Designing a minibinder against a sigma24 homolog from Eubacteriales

Target sequence: MRSKLIHFSDLNSDKICFEKSLMNGETNSENRQKVLKILMNVIENDLTDRQRHCVFEYYFNGKKMKTIASELGITPPVVTRHIQMGAAKLYKIAKYYM

Starting binder: SDDEEFSAEEIKVIIKAILIIILLFRNKPSERIRRQLEEVMKALKKFIKKGKFSKIFKVLLLLLEDVKKDDEDDDQ

The predicted pose of the binder on its target:
Amino acid sequence: MRSKLIHFSDLNSDKICFEKSLMNGETNSENRQKVLKILMNVIENDLTDRQRHCVFEYYFNGKKMKTIASELGITPPVVTRHIQMGAAKLYKIAKYYM
Amino acid sequence: SDDEEFSAEEIKVIIKAILIIILLFRNKPSERIRRQLEEVMKALKKFIKKGKFSKIFKVLLLLLEDVKKDDEDDDQ
């Protein structure tokens, strides 16, 4: 009973049951969990491996684009494109549902 | 250029918040992830105070609080 949040694969089969533990009579909490599941799906299935890698390295790990480019053996403009395309996919979902 | 009406700084915080929420949901957090969560929550609160009325910031804050609470509550 350590975490109320579970694996994404479990959420695919038990979405409504999992959201029930977060329902405090609030449909807004239920909607927030649906948006979270959608965002996780976008990261795992809609972003390419390059886009996902570059988005995490840049936004979460705080690496400079030149550093990411050097580590991947590509140019900084290509890294910028991966970051922008990956971030745009995530941002569109947030803008649409939130 | 801003048909979404967010500055580059605000978009950076939005994306970072999304990534933190996903990381905390899928994996147990490190101390680094928890510190970054607090920094992002502070930034979102500051945007709301100054920008007011952005639903995205409020929803992201609530998601961050949900994931933070679920991760820390064990008993009682």

The target was a homolog of the RNA polymerase sigma subunit sigma24, possibly a single domain of it. The site was mostly helical, with aliphatic residues such as Leu39, Met40 and Leu90, the aromatics Phe56, Tyr59, Phe60 and Tyr91, and the charged Arg32, Glu44 and Lys95. The 76-residue binder faced it with three helices and a loop. All structures and binding effects here were computed, and none were measured. Each candidate was made by mutating the best design so far and was compared with it.

1. Ile18Val and Leu62Ala shortened two binder side chains. Ile18, in helix 1, had touched target Leu39 and Leu90, and Leu62, in helix 3, target Arg32. Predicted binding was reduced. Ala62 still met Arg32, but Val18 no longer reached Leu90. Thinner hydrophobic packing may have been the cost, though neither mutation was tested alone.

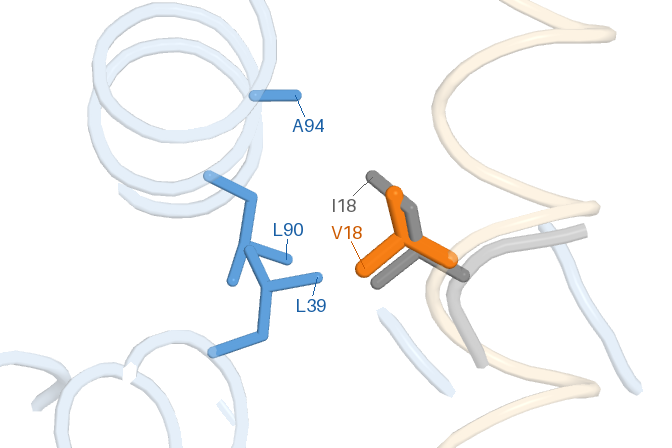
Ile18Val near target Leu39, Leu90 and Ala94, with the old side chain gray, the new one orange and target residues blue. Each close-up shows one of several predicted models, with close polar atoms joined by dashes; a bond that most other predictions lack is treated as absent in the text.

2. Leu23Ser replaced a helix 1 residue lying against target Phe56 and Phe60, while Leu60Val changed a helix 3 contact with target Met98. The pair was computed to be strongly unfavorable. The binder could not be placed reliably, leaving no contacts to interpret. A small polar serine plausibly suited the aromatic patch poorly, but Val60 may also have contributed.

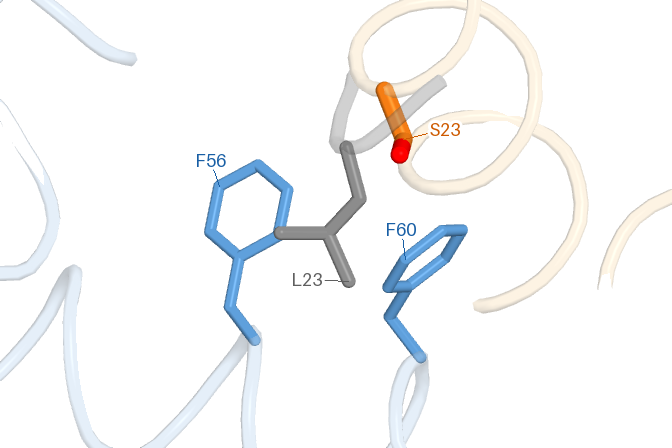
Leu23Ser beside target Phe56 and Phe60.

3. Gln36Met altered a helix 2 residue that both touched target Phe60 and hydrogen-bonded to its backbone. Predicted affinity was lower. Methionine kept the packing but had no amide to make the hydrogen bond, which probably explained the drop.

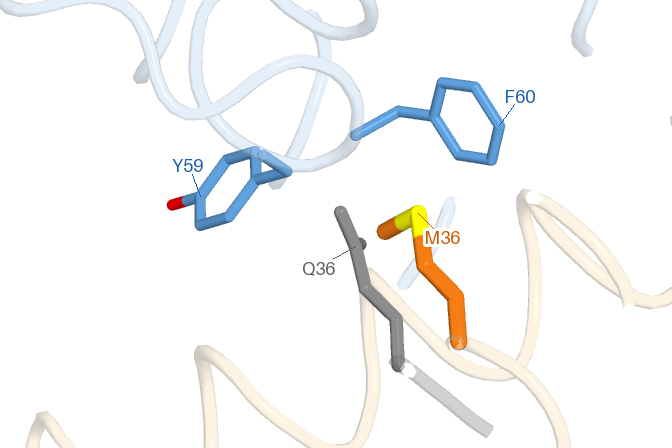
Gln36Met with target Tyr59 and Phe60.

4. Leu23Ile swapped the leucine against target Phe56 and Phe60 for its isomer. This candidate scored far below the best design so far. Ile23 touched both rings, but binder Ile18 lost target Leu90. Isoleucine branches closer to the backbone, so its shape may have disturbed the seating of helix 1.

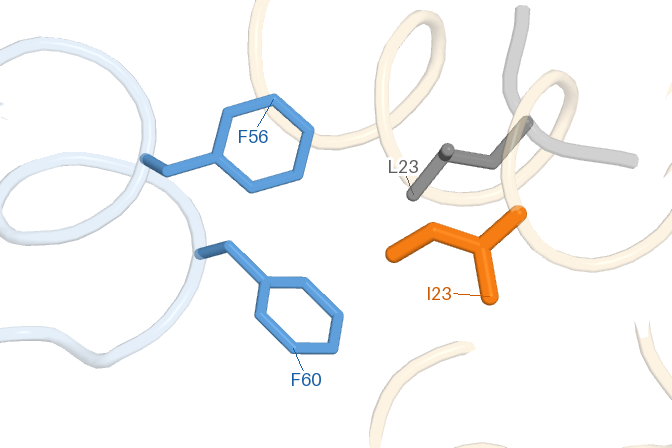
Leu23Ile next to target Phe56 and Phe60.

5. Ile15Phe came with Ile33Met. Ile15, in helix 1, had sat among target Tyr59, Ala87 and Tyr91, and Ile33, in helix 2, against target Phe60. Predicted binding was sharply reduced. Phe15 added target Leu90, while Met33 only grazed Phe60. Nearby contacts rearranged, with binder Ile14 losing Tyr91 and Ile18 losing Leu90. The ring may have crowded its neighbors, although the two effects were not separated.

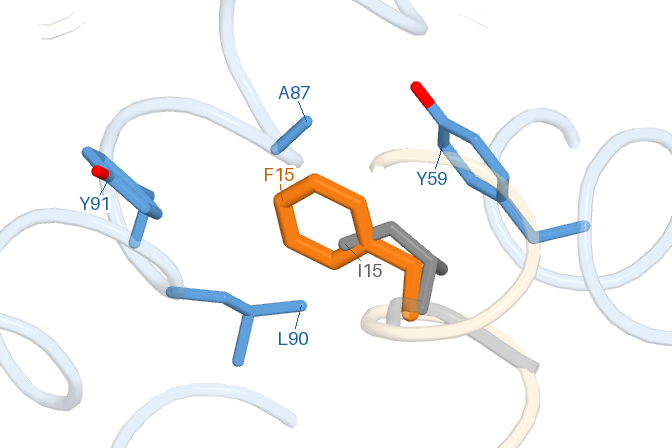
Ile15Phe among target Tyr59, Ala87, Leu90 and Tyr91.

6. Arg32Ser replaced the binder's helix 2 arginine, which hydrogen-bonded to target Asn61, and Asp74Ser changed a helix 3 residue with no lasting target contact. Together they were predicted to be neutral and were not kept. Neither serine engaged the target. The Asn61 bonds seemed dispensable, unless gains elsewhere, such as a backbone hydrogen bond from binder Asp2 to target Lys95, offset them.

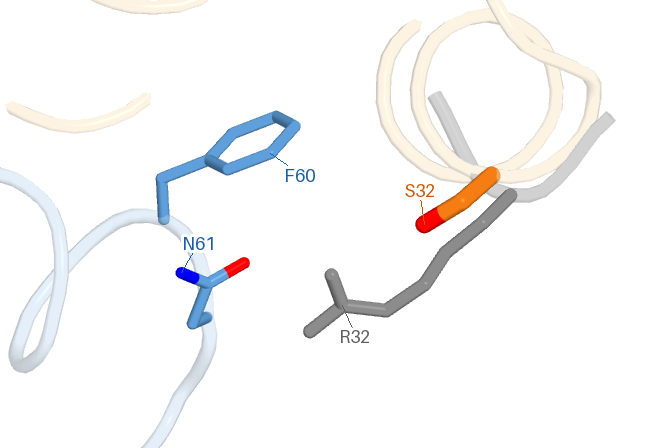
Arg32Ser near target Phe60 and Asn61.

7. Phe6Leu changed a loop residue resting on target Tyr91. Predicted binding was essentially unchanged, so Phe6 stayed. Leucine also reached Tyr91, suggesting that a ring was not required. Binder Ile56 lost target Lys95 here, as in several lower-scoring candidates, so that loss alone was a poor explanation for their results.

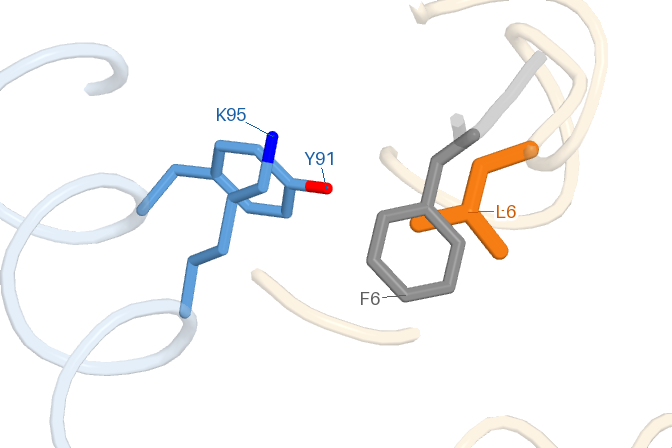
Phe6Leu with target Tyr91 and Lys95.

8. Gln36Val returned to the glutamine that hydrogen-bonded to the backbone of target Phe60. It was computed to be unfavorable. Like methionine, valine kept the packing and lost the bond, and a new salt bridge from binder Lys55 to target Glu19 did not make up the difference. Both variants pointed to the value of the amide.

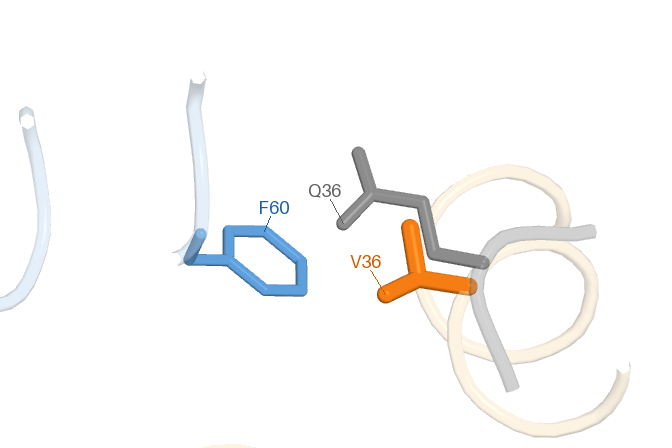
Gln36Val beside target Phe60.

9. Ile18Leu and Leu19Phe changed neighbors in helix 1, the first touching target Leu39 and Leu90, the second target Val55 and Phe56. Predicted affinity was much lower. Both new residues kept those partners, but binder Ile15 lost target Tyr91. This snug stretch may not have accommodated the altered shapes, though either mutation could have been responsible.

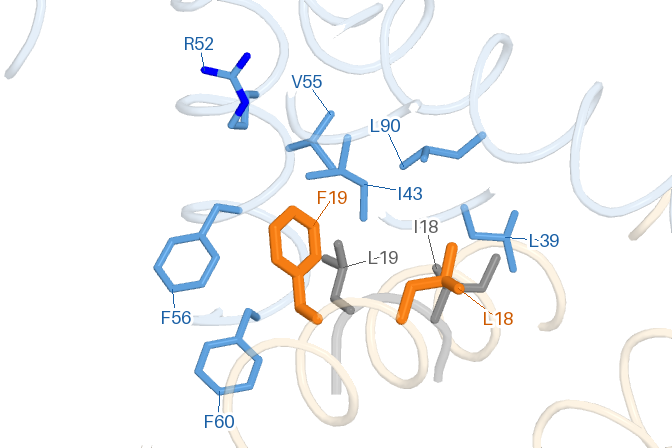
Ile18Leu and Leu19Phe, with target residues including Leu39, Val55, Phe56 and Leu90.

10. Ile56Asp and Leu62Trp both fell in helix 3, where Ile56 had touched target Lys95 and Met98, and Leu62 target Arg32. The combination was predicted to be highly deleterious. The binder settled differently, Asp56 kept only Met98, and Trp62 made no consistent contact. A charge on a greasy surface, the bulky indole, or both could have displaced it.

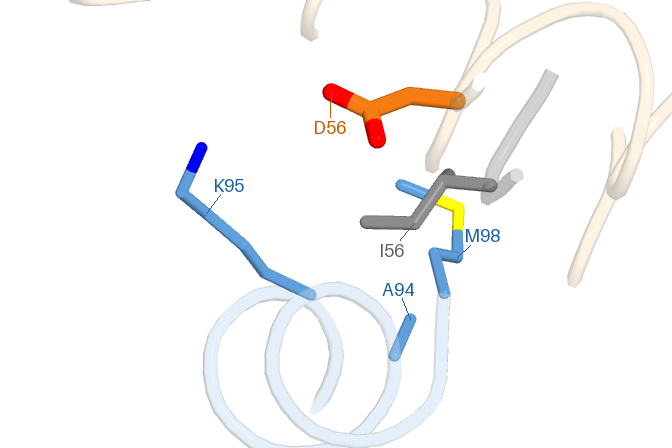
Ile56Asp near target Ala94, Lys95 and Met98.

11. Val59Phe enlarged a helix 3 residue that had touched only target Met98. It scored above the best design so far and was carried forward. Phe59 retained Met98 and also reached target Arg32 and Val35, probably filling space that valine had left open.

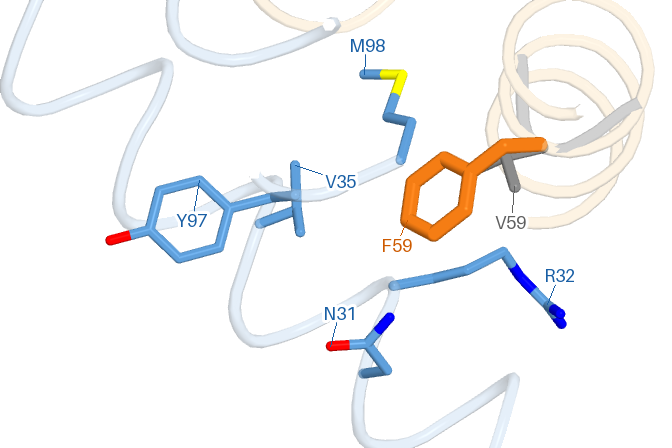
Val59Phe among target Asn31, Arg32, Val35, Tyr97 and Met98.

12. Asp66Glu lengthened the helix 3 acid that formed a salt bridge with target Arg32. Predicted binding was reduced. Glu66 kept the bridge and added packing against Arg32, while binder Leu60 lost target Met98 and Ile56 changed partners. The extra methylene may have nudged the helix, but the contacts gave no clear explanation.

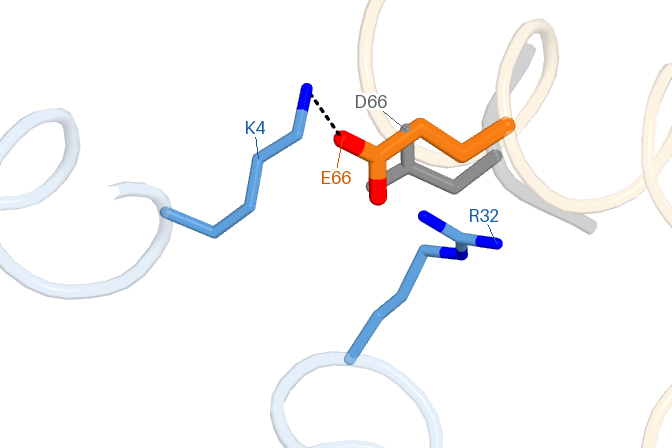
Asp66Glu with target Lys4 and Arg32.

13. Arg26Lys exchanged basic residues in helix 1, where arginine had lain against target Met40 and Glu44 and formed a salt bridge with the latter. The mutation was predicted to be neutral and was not adopted. Lysine preserved the bridge and the Met40 contact, so either long cation appeared adequate.

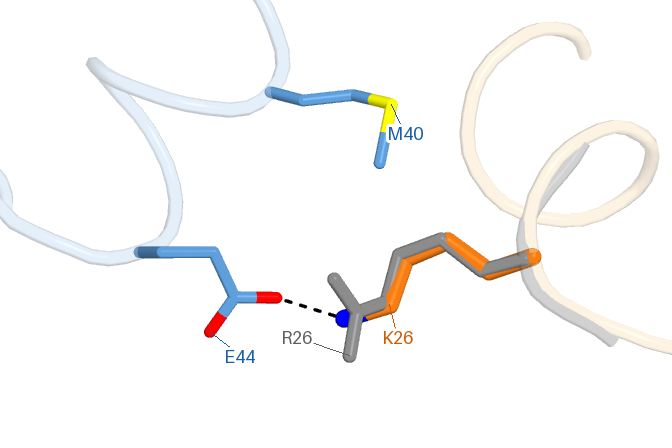
Arg26Lys beside target Met40 and Glu44.

14. Glu4Phe changed a loop residue whose backbone hydrogen-bonded to target Lys95. Predicted affinity was about the same, and Glu4 was retained. Phe4 had no persistent partner, suggesting that the bond contributed little.

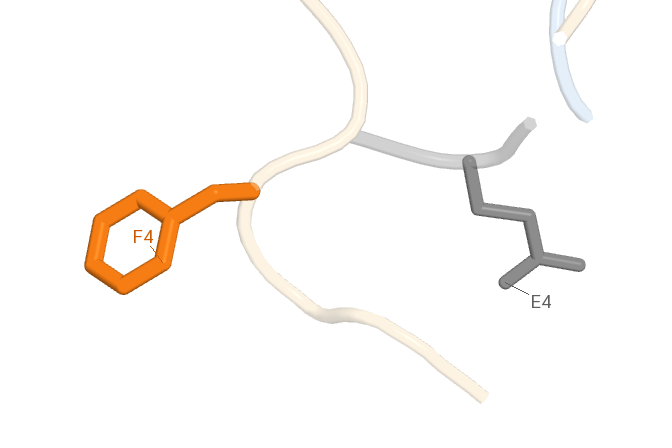
Glu4Phe, with no target residue close enough to be drawn.

15. Asp70Lys reversed the charge of a helix 3 residue that had no regular contact with the target. This was computed to be favorable and was kept. Lys70 had no such contact either, so direct interactions did not explain the gain. Less repulsion within the binder's acidic tail was one possibility.

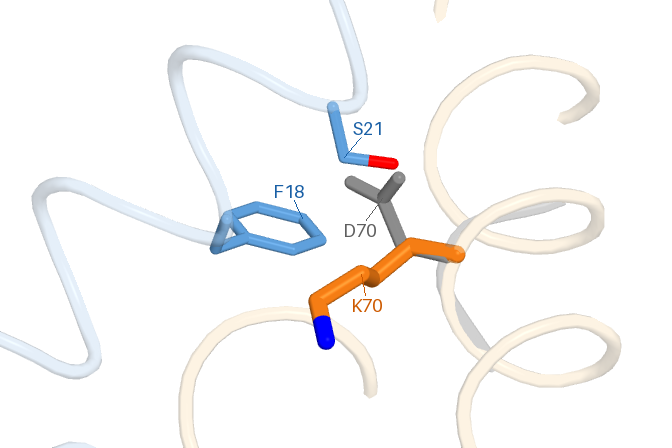
Asp70Lys with target Phe18 and Ser21.

16. Lys12His in helix 1 was paired with Ile33Thr in helix 2, at residues that had touched target Tyr59 and Phe60, respectively. Predicted binding was improved, and both were carried forward. His12 met target Tyr58 as well as Tyr59, Thr33 stayed against Phe60, and binder Arg32 gained a hydrogen bond to the backbone of target Asn61. An imidazole may suit the paired tyrosines, but neither mutation could be credited alone.

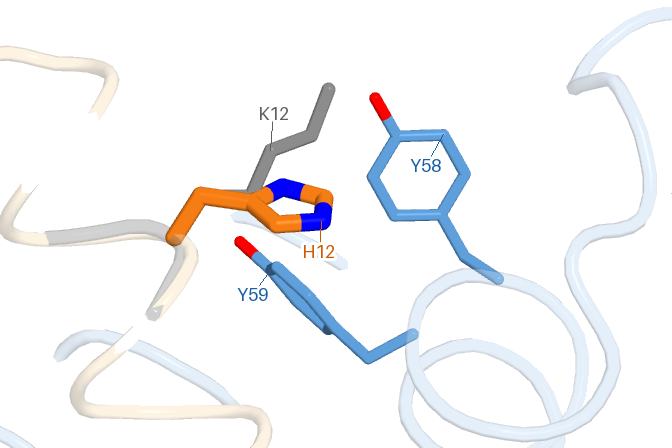
Lys12His next to target Tyr58 and Tyr59.

17. Asp3Asn removed the charge from a loop residue that only brushed target Lys95. Predicted binding was effectively unchanged, and the mutation was left out. Asn3 had no stable contact, consistent with a peripheral position.

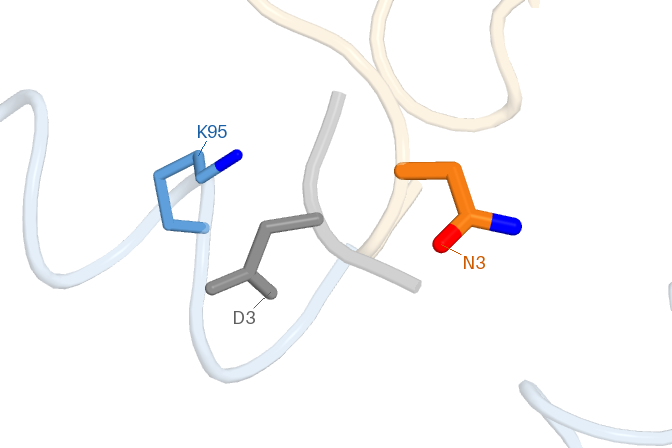
Asp3Asn near target Lys95.

The best design overall was candidate 16, carrying Lys12His, Ile33Thr, Val59Phe and Asp70Lys. It scored far above the starting binder, and its interface was predicted with confidence.

Final sequence: SDDEEFSAEEIHVIIKAILIIILLFRNKPSERTRRQLEEVMKALKKFIKKGKFSKIFKFLLLLLEDVKKKDEDDDQ

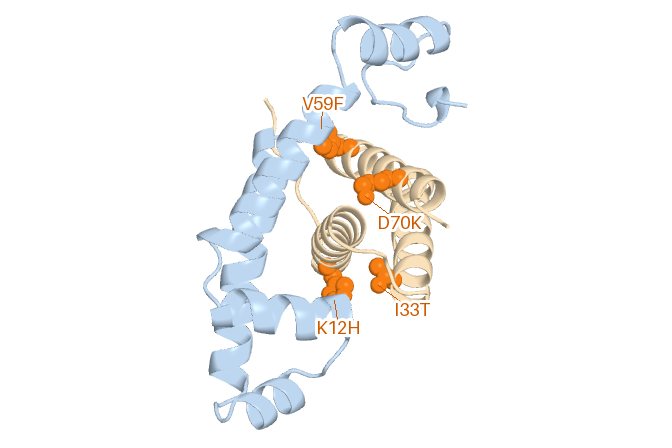
The final complex, with the target pale blue, the binder pale orange and the mutated side chains as orange spheres.

For this target, the predictions favored a closely fitted aliphatic face on binder helix 1: Ile15 by target Tyr59 and Tyr91, Ile18 on Leu39 and Leu90, and Leu19 and Leu23 across Val55, Phe56 and Phe60. Binder Ile22 and Phe25, never varied, covered the Met40 region. Position 23 had the clearest shape requirement, since even isoleucine was strongly disfavored, while the evidence at 15, 18 and 19 came from paired mutations.

Around that core, the predictions favored an aromatic ring at binder position 59 reaching target Arg32, Val35 and Met98, a glutamine at 36 bonding to the Phe60 backbone, and a short acid at 66 facing Arg32. Lysine at 70 and the His12 and Thr33 pair were also preferred, and either arginine or lysine at 26 suited target Glu44. The loop mutations made little difference. The changes to avoid were reshaping the helix 1 core, making position 36 purely hydrophobic, lengthening the acid at 66, and combining an acid at 56 with a bulky ring at 62.